The target is a bacterial DUF2703 domain-containing protein.

Target sequence: MKALPILWQRLVTSGKTCPRCADTGEEVNRAIRQLREILLPLGIEPVLERREIDEATFKATPAESNRIWIAGKPMEAWLNGTVGSSRCCSVCGDTECRTVEVEGASYEVIPEALLVKAGLIAALTLNAQGSKQDPS

Starting nanobody, numbered sequentially along the chain: QLQLVESGGGLVQAGGSMRLSCAASRNFDLTIVGWHRQAPGKQRELVAKILGDLTKYADSVKGRFTISRDNTKNTVYLQMNSLKVEDTAVYYCAARDLLTKEDYWGQGTQVTVSS

Predicted starting complex, target first:
């Protein structure tokens, strides 16, 4: 069983996160369930780590909030996408927050479908770089 | 909207080989494609499936059957070697789009293995 590590990092203040990150959290939960249903029978286990950053880190580098890595590589890189920014939700104050830019679309909340797609691409790419699973 | 066209079935002697093909009407990079079979009086069963380079086989066909794909032709193959009479069935190509969760089935092709 090979692991597919997925890291989701977001700002948490006093046990709360902003609505953008909260909504992404629900999308992430659904994406992990779907990825497990697909990949576990094929010998790959998605493993989610949730990481928090504090307010000081967020103020210094707002783009570190709502950031996802898959197997150590940024999620958007698996999709040939980039990082953008948009005005944060009202709770986060007067700053710009991370967006994911893919195929001409901008995402403040990272949708389940996008994470599932990136996870599948990552799993298949990394498996192709390793040994063949079953030559017969 | 995904169409699957099967070919390659027929009559073969036990111990022989046969290759089934399933041509898809579009790219299936994020699609599980597989072969199922149904013998008379039995439930339809998975034979083999493929997603990228990841494969899975039913225990009854391991070591004898090989599933593969050719992305340039959007085609999946089932190479069946060392065929047994018990491999006689209608073989169906099936695909599941992993993003939309839609399922697609071919019409089936008869494989008959004679002793």
């Amino acid at each position: 069983m090979k692991a597919l590590p997925i890291l989701w990092q977001r700002l948490v203040t006093s046990g709360k996160t902003c609505p953008r990150c909260a909504d992404t959290g629900e999308e992430v939960n659904r994406a992990i369930r779907q990825l497990r249903e697909i990949l576990l029978p094929l010998g790959i286990e998605p493993v989610l780590e949730r990481r928090e950053i504090d307010e000081a880190t967020f103020k210094a580098t707002p783009a570190e909030s709502n950031r996802i890595w898959i197997a150590g590589k940024p999620m958007e890189a698996w999709l040939n996408g980039t990082v953008g920014s948009s005005r944060c939700c009202s709770v986060c104050g007067d700053t710009e927050c991370r967006t994911v830019e893919v195929e001409g679309a901008s995402y403040e909340v990272i949708p389940e479908a996008l994470l599932v797609k990136a996870g599948l691409i990552a799993a298949l790419t990394l498996n192709a770089q390793g040994s063949k699973q079953d030559p017969s | 909207q995904l169409q699957l066209v099967e070919s390659g079935g027929g009559l073969v002697q036990a111990g022989g080989s046969m290759r089934l093909s399933c041509a898809a009407s579009r790219n299936f990079d994020l699609t599980i494609v597989g072969w199922h079979r149904q013998a008379p009086g039995k439930q339809r069963e998975l034979v083999a499936k493929i997603l990228g380079d990841l494969t899975k086989y039913a225990d009854s066909v391991k070591g004898r059957f090989t599933i593969s794909r050719d992305n340039t032709k959007n085609t999946v193959y089932l190479q069946m070697n060392s065929l047994k009479v018990e491999d006689t069935a209608v073989y169906y190509c099936a695909a599941r789009d992993l993003l939309t969760k839609e399922d697609y089935w071919g019409q089936g092709t008869q494989v008959t293995v004679s002793s």

All structures and effects on binding described here are computed predictions rather than measurements.

Adding L54V to the binder should make binding much weaker. Leu54, in CDR2, lies against the target's Leu42, Ile44, Leu124 and Asn127, a largely hydrophobic patch. With valine, the complex cannot be modelled reliably, perhaps because the shorter, β-branched side chain fits this patch poorly. The starting design remains the running best.

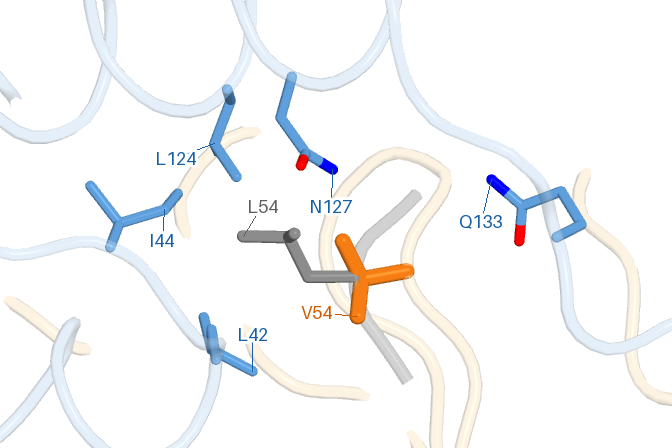
L54V, with the old side chain in gray, the new one in orange, and target residues including Leu42, Ile44, Leu124 and Asn127 in blue. Dashes in these pictures mark polar contacts in a single prediction; the text counts only contacts that most of the models share.

Should L30H be adopted, the target is predicted to be held far more weakly. Leu30, in CDR1, rests against the target's Lys117, whose long aliphatic stem can partner a nonpolar side chain. Histidine substitutes a flat, polar ring that may suit this surface less well, and no dependable binding geometry emerges. Leucine stays.

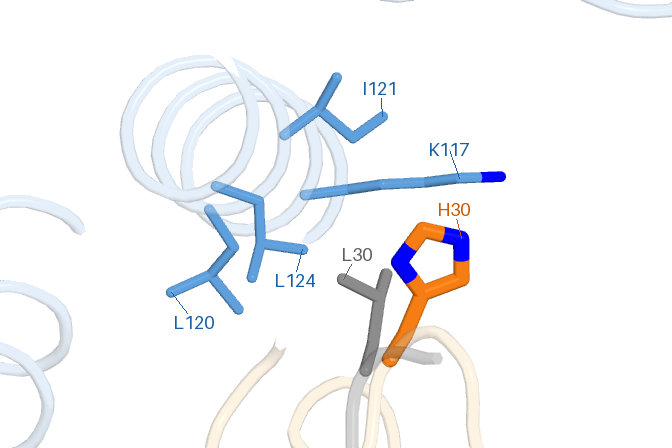
L30H beside the target's Lys117, Leu120, Ile121 and Leu124.

Relative to the running best, L30D seems in the prediction to strongly disfavor complex formation, and it is set aside. Aspartate could in principle pair with the target's Lys117, which Leu30 contacts, but the variant has no trustworthy placement. Losing nonpolar contact and desolvating a carboxylate probably outweigh any attraction.

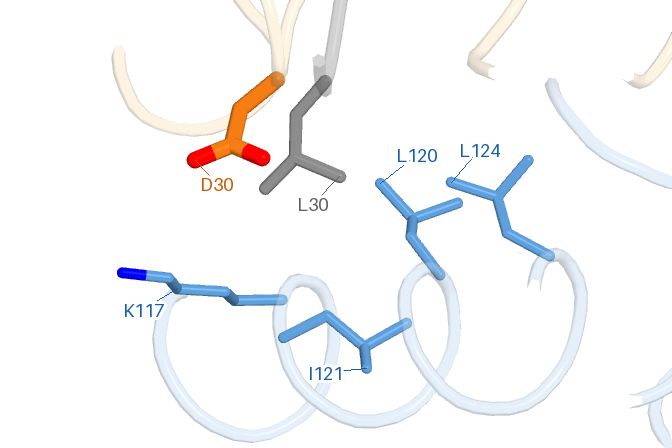
L30D with target residues Lys117, Leu120, Ile121 and Leu124.

Introducing L51I should weaken binding, so the mutation is not kept. Leu51 of CDR2 sits against the target's Leu42 and Leu124, whereas the isoleucine variant cannot be positioned with confidence. Because the two side chains share their size and hydrophobic character, the loss suggests a sensitivity to shape.

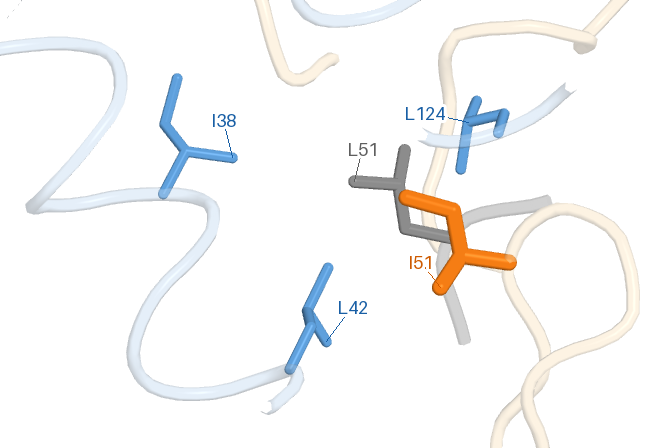
L51I near the target's Ile38, Leu42 and Leu124.

With G52L, the target is expected to be held more weakly. Gly52, in CDR2, only grazes the target's Leu124. Leucine might seem a natural partner for that residue, yet it yields no reliable complex. There may be no room for a side chain, or the loop may need glycine's backbone freedom. The starting design still stands.

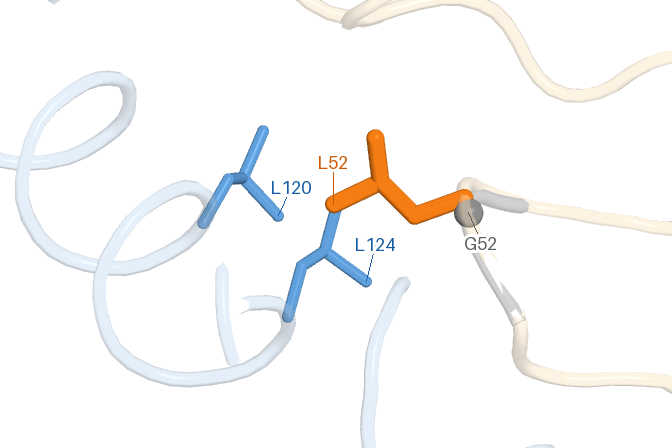
G52L, laid onto the earlier design's pose, with the target's Leu120 and Leu124.

Compared with the running best, K56Y is predicted to favor complex formation. This CDR2 position lies at the edge of the interface, where lysine and tyrosine alike make only glancing contact with the target's Pro41 and Leu42. An uncharged ring may suit those nonpolar neighbors better, but the contacts do not explain the gain. The K56Y variant becomes the running best.

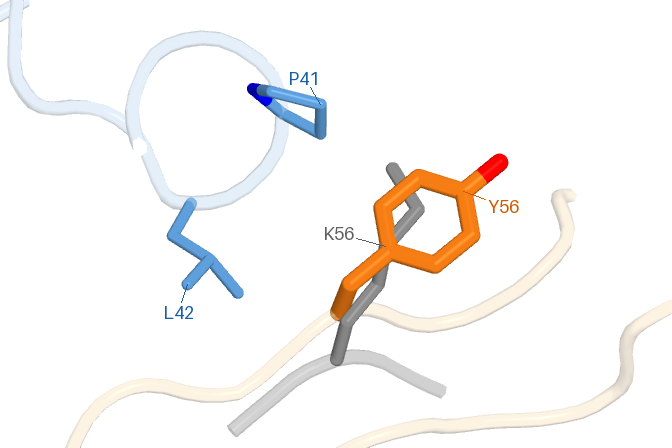
K56Y beside the target's Pro41 and Leu42.

Adding L98P to this binder should make binding tighter. In the running best, Leu98 of CDR3 contacts the target's Ile38 and Leu120. Proline keeps Leu120, gives up Ile38, and makes a backbone hydrogen bond to the target's Gln34, a bond also present in the starting design.

Elsewhere, binder Ile32 now meets target Ile38 and binder Leu99 meets target Val116, while binder Leu30 loses contact with target Leu120. Proline restricts the backbone, so it may hold CDR3 in a shape that seats its neighbors better. L98P is carried forward with K56Y.

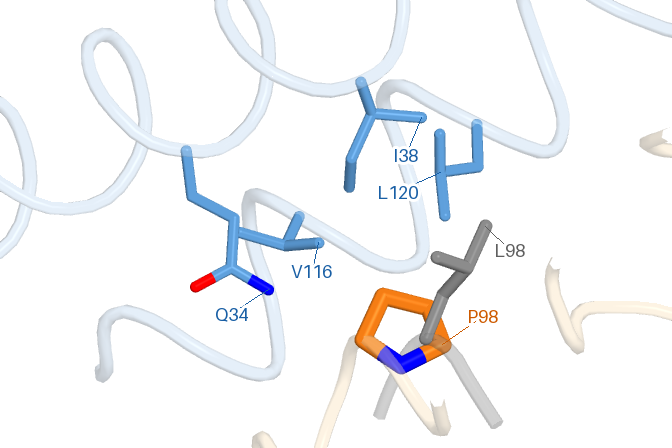
L98P with the target's Gln34, Ile38, Val116 and Leu120.

Should L51F be adopted, the modelled hold on the target becomes much weaker. Phenylalanine retains Leu51's contacts with the target's Leu42 and Leu124 and also reaches Leu120. Wider contact need not mean a better fit, and the rigid ring may crowd a site that matches leucine's shape. The running best is unchanged.

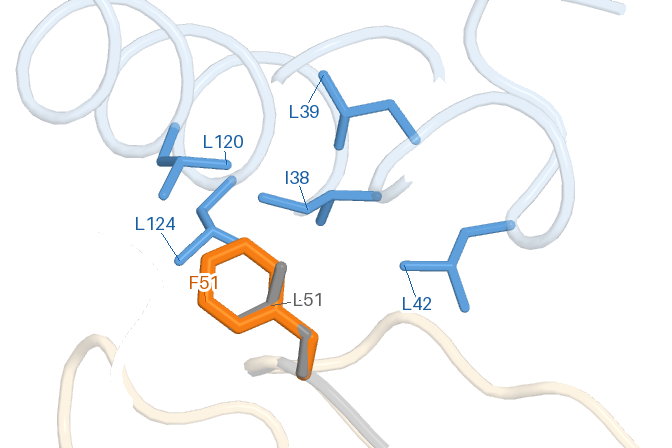
L51F among target residues Ile38, Leu39, Leu42, Leu120 and Leu124.

Relative to the running best, L99I seems to leave predicted complex formation essentially unaffected. Either side chain at this CDR3 position lies against the target's Val116 and Lys117, which suggests that the site tolerates a change in branching. With no clear gain, Leu99 is retained.

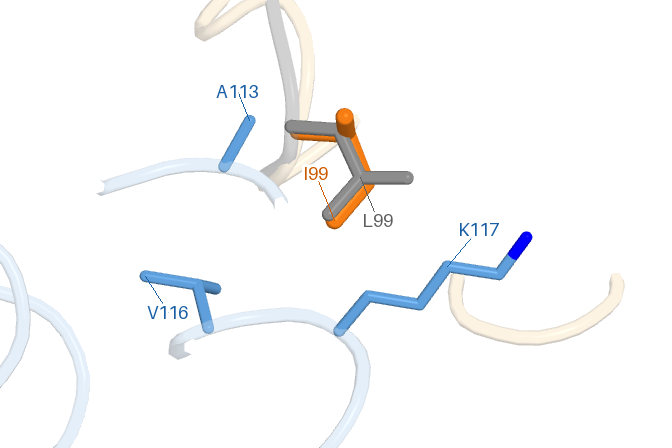
L99I beside the target's Ala113, Val116 and Lys117.

Adding G52A should make binding much weaker. Alanine turns glycine's marginal approach to the target's Leu124 into direct packing, so lost contact at this position is not the explanation. As with leucine here, the side chain may displace the loop or disfavor a backbone conformation open to glycine. Gly52 stays.

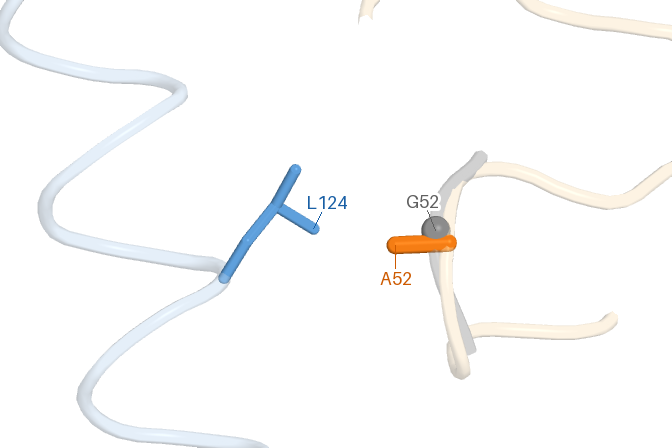
G52A next to the target's Leu124.

If F28L is adopted, the target is expected to be held more tightly. Neither phenylalanine nor leucine at this CDR1 position makes a persistent contact with the target, so the contacts leave the gain unexplained, although an indirect effect on loop shape is possible. F28L joins K56Y and L98P in the running best.

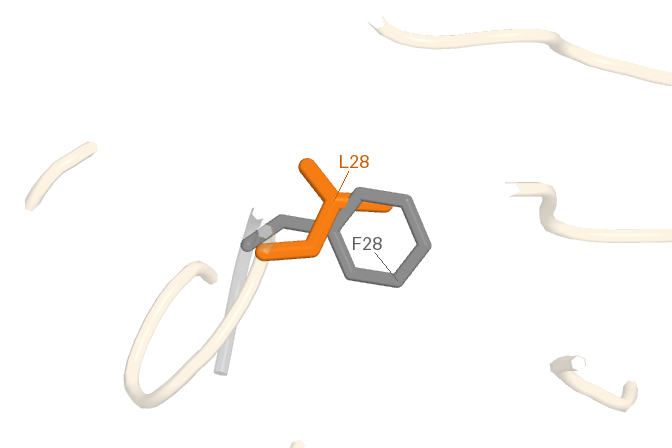
F28L in the binder, with no target residue close enough to be drawn.

Against this running best, L51E is computed to strongly disfavor complex formation and is dropped. Leu51 packs against the target's Leu42 and Leu124, while the glutamate variant has no credible bound arrangement. Those leucines cannot compensate a buried charge, so a polarity mismatch probably compounds the change in shape.

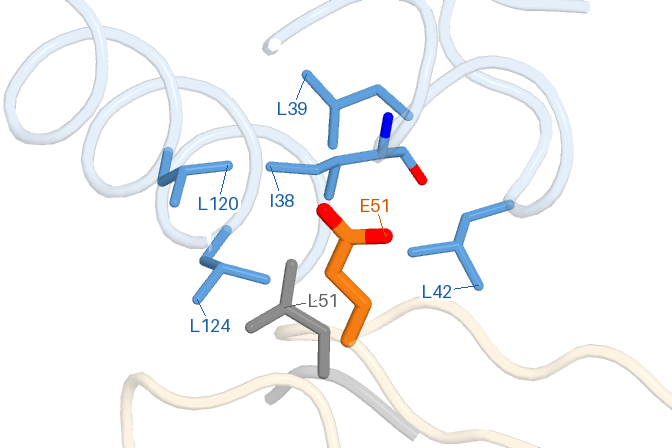
L51E, laid onto the earlier design's pose, with target residues including Leu42, Leu120 and Leu124.

Adding L99I, now alongside F28L, should make binding little different. Isoleucine keeps leucine's contact with the target's Lys117 but trades Val116 for Ala113 on the same helix. One nonpolar contact apparently stands in for another, and the running best again keeps Leu99.

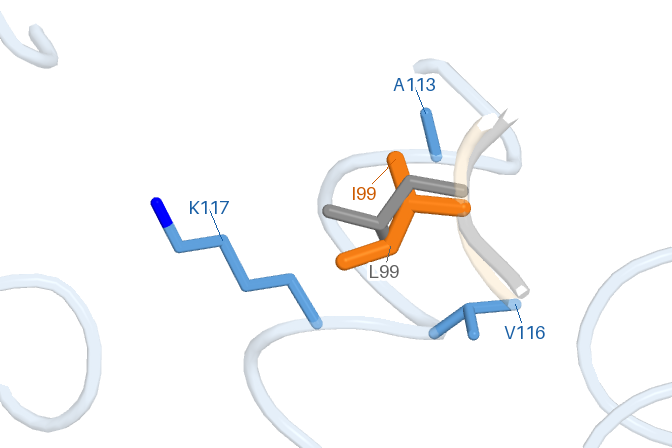
L99I in the F28L background, with the target's Ala113, Val116 and Lys117.

Should K49V be adopted, the target is predicted to be held far more weakly. Lys49 of CDR2 merely brushes the target's Pro41, and valine brushes Leu42 instead. So small a shift does not account for so large a loss, which may instead reflect a role for lysine in the binder's own structure. Lys49 is kept.

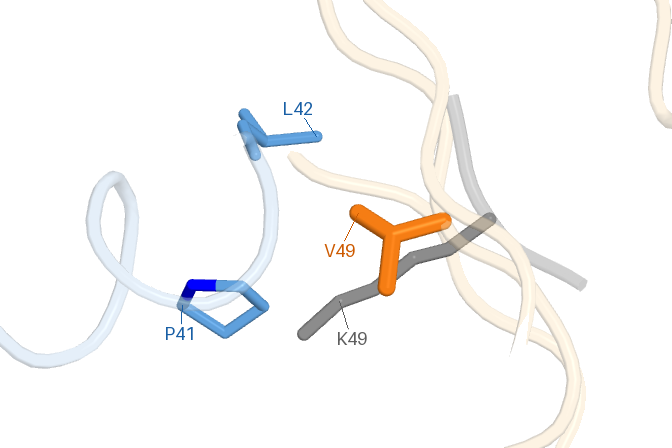
K49V near the target's Pro41 and Leu42.

Relative to the running best, L30F appears to strongly disfavor the modelled complex. Leu30 now contacts the target's Lys117 and Ile121. Phenylalanine keeps Ile121 but leaves Lys117 for Leu124. Hydrophobicity alone therefore seems insufficient, and leucine, which is retained, may fit this stretch of helix better than a ring does.

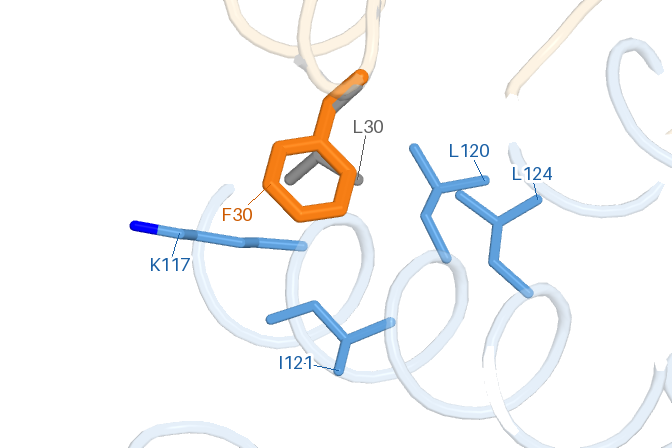
L30F with the target's Lys117, Leu120, Ile121 and Leu124.

Introducing L54I should make binding much weaker. Isoleucine preserves Leu54's contacts with the target's Leu42, Leu124 and Asn127 but loses the strand residue Ile44. Like valine, it branches next to the backbone, which suggests that leucine's more distant branch is needed to fill this patch. Leu54 remains.

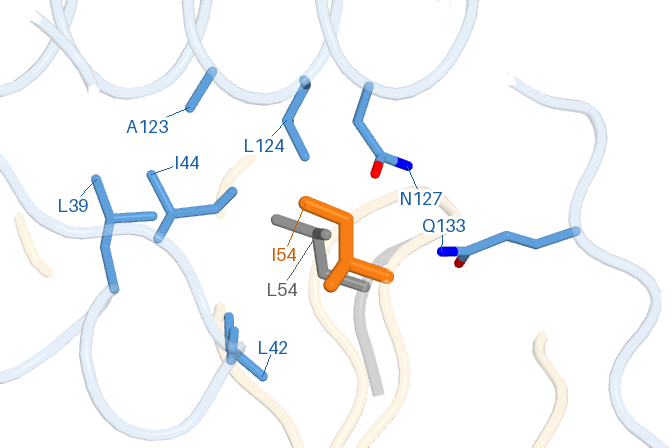
L54I among target residues including Leu42, Ile44, Leu124 and Asn127.

With L30Y, the target is expected to be held far more weakly, and the mutation is not adopted. Where leucine contacts the target's Lys117 and Ile121, tyrosine contacts Ile121 and Leu124, just as phenylalanine does. Together with histidine and aspartate, these substitutions point to a preference for a moderately sized aliphatic side chain.

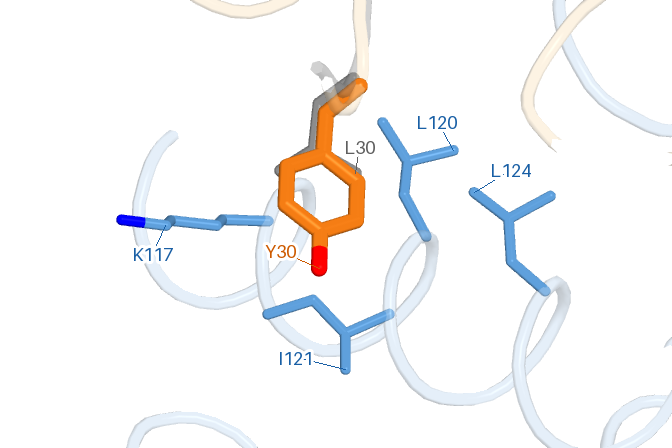
L30Y beside the target's Lys117, Leu120, Ile121 and Leu124.

The best design overall carries F28L, K56Y and L98P. Its interface is modelled with confidence, and its predicted binding is far better than that of the starting nanobody.

Final sequence: QLQLVESGGGLVQAGGSMRLSCAASRNLDLTIVGWHRQAPGKQRELVAKILGDLTYYADSVKGRFTISRDNTKNTVYLQMNSLKVEDTAVYYCAARDPLTKEDYWGQGTQVTVSS

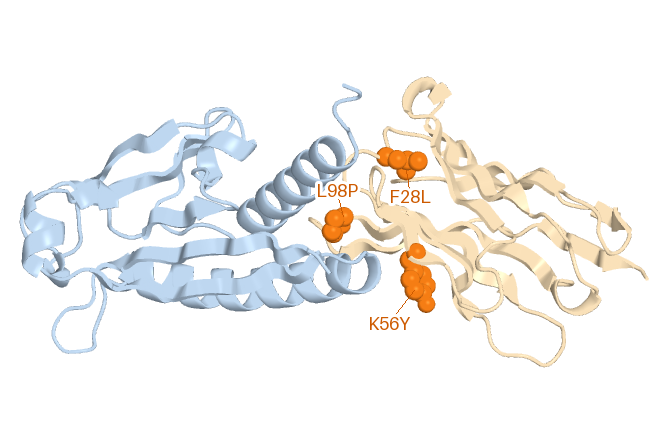
The whole final complex, with the target in pale blue, the binder in pale orange, and the side chains that differ from the start as orange spheres.

The predictions favor a binder that covers this mostly helical, hydrophobic site with closely fitted aliphatic side chains. In CDR2, Leu51 and Leu54 share the target's Leu42 and Leu124, and Leu54 extends to Ile44 and Asn127. In CDR1, Leu30 lies against the target's Lys117 and Ile121, and Ile32 against its Ile38. In CDR3, proline is preferred to leucine at position 98, where it contacts the target's Leu120 and hydrogen bonds through its backbone to Gln34. Position 99 accepts leucine or isoleucine beside the target's Lys117. The binder's Lys101 contacts the target's Gln34 and forms a salt bridge with Glu112, although no variant tests its contribution.

Away from the closest contacts, the predictions prefer tyrosine to lysine at binder position 56, leucine to phenylalanine at 28, and lysine to valine at 49, for reasons the contacts do not settle. They argue against β-branched residues at 51 and 54, aromatic rings or acidic groups at 30 and 51, and even a methyl side chain at 52. What they favor at the heart of the interface is leucine at 30, 51 and 54, with glycine kept at 52.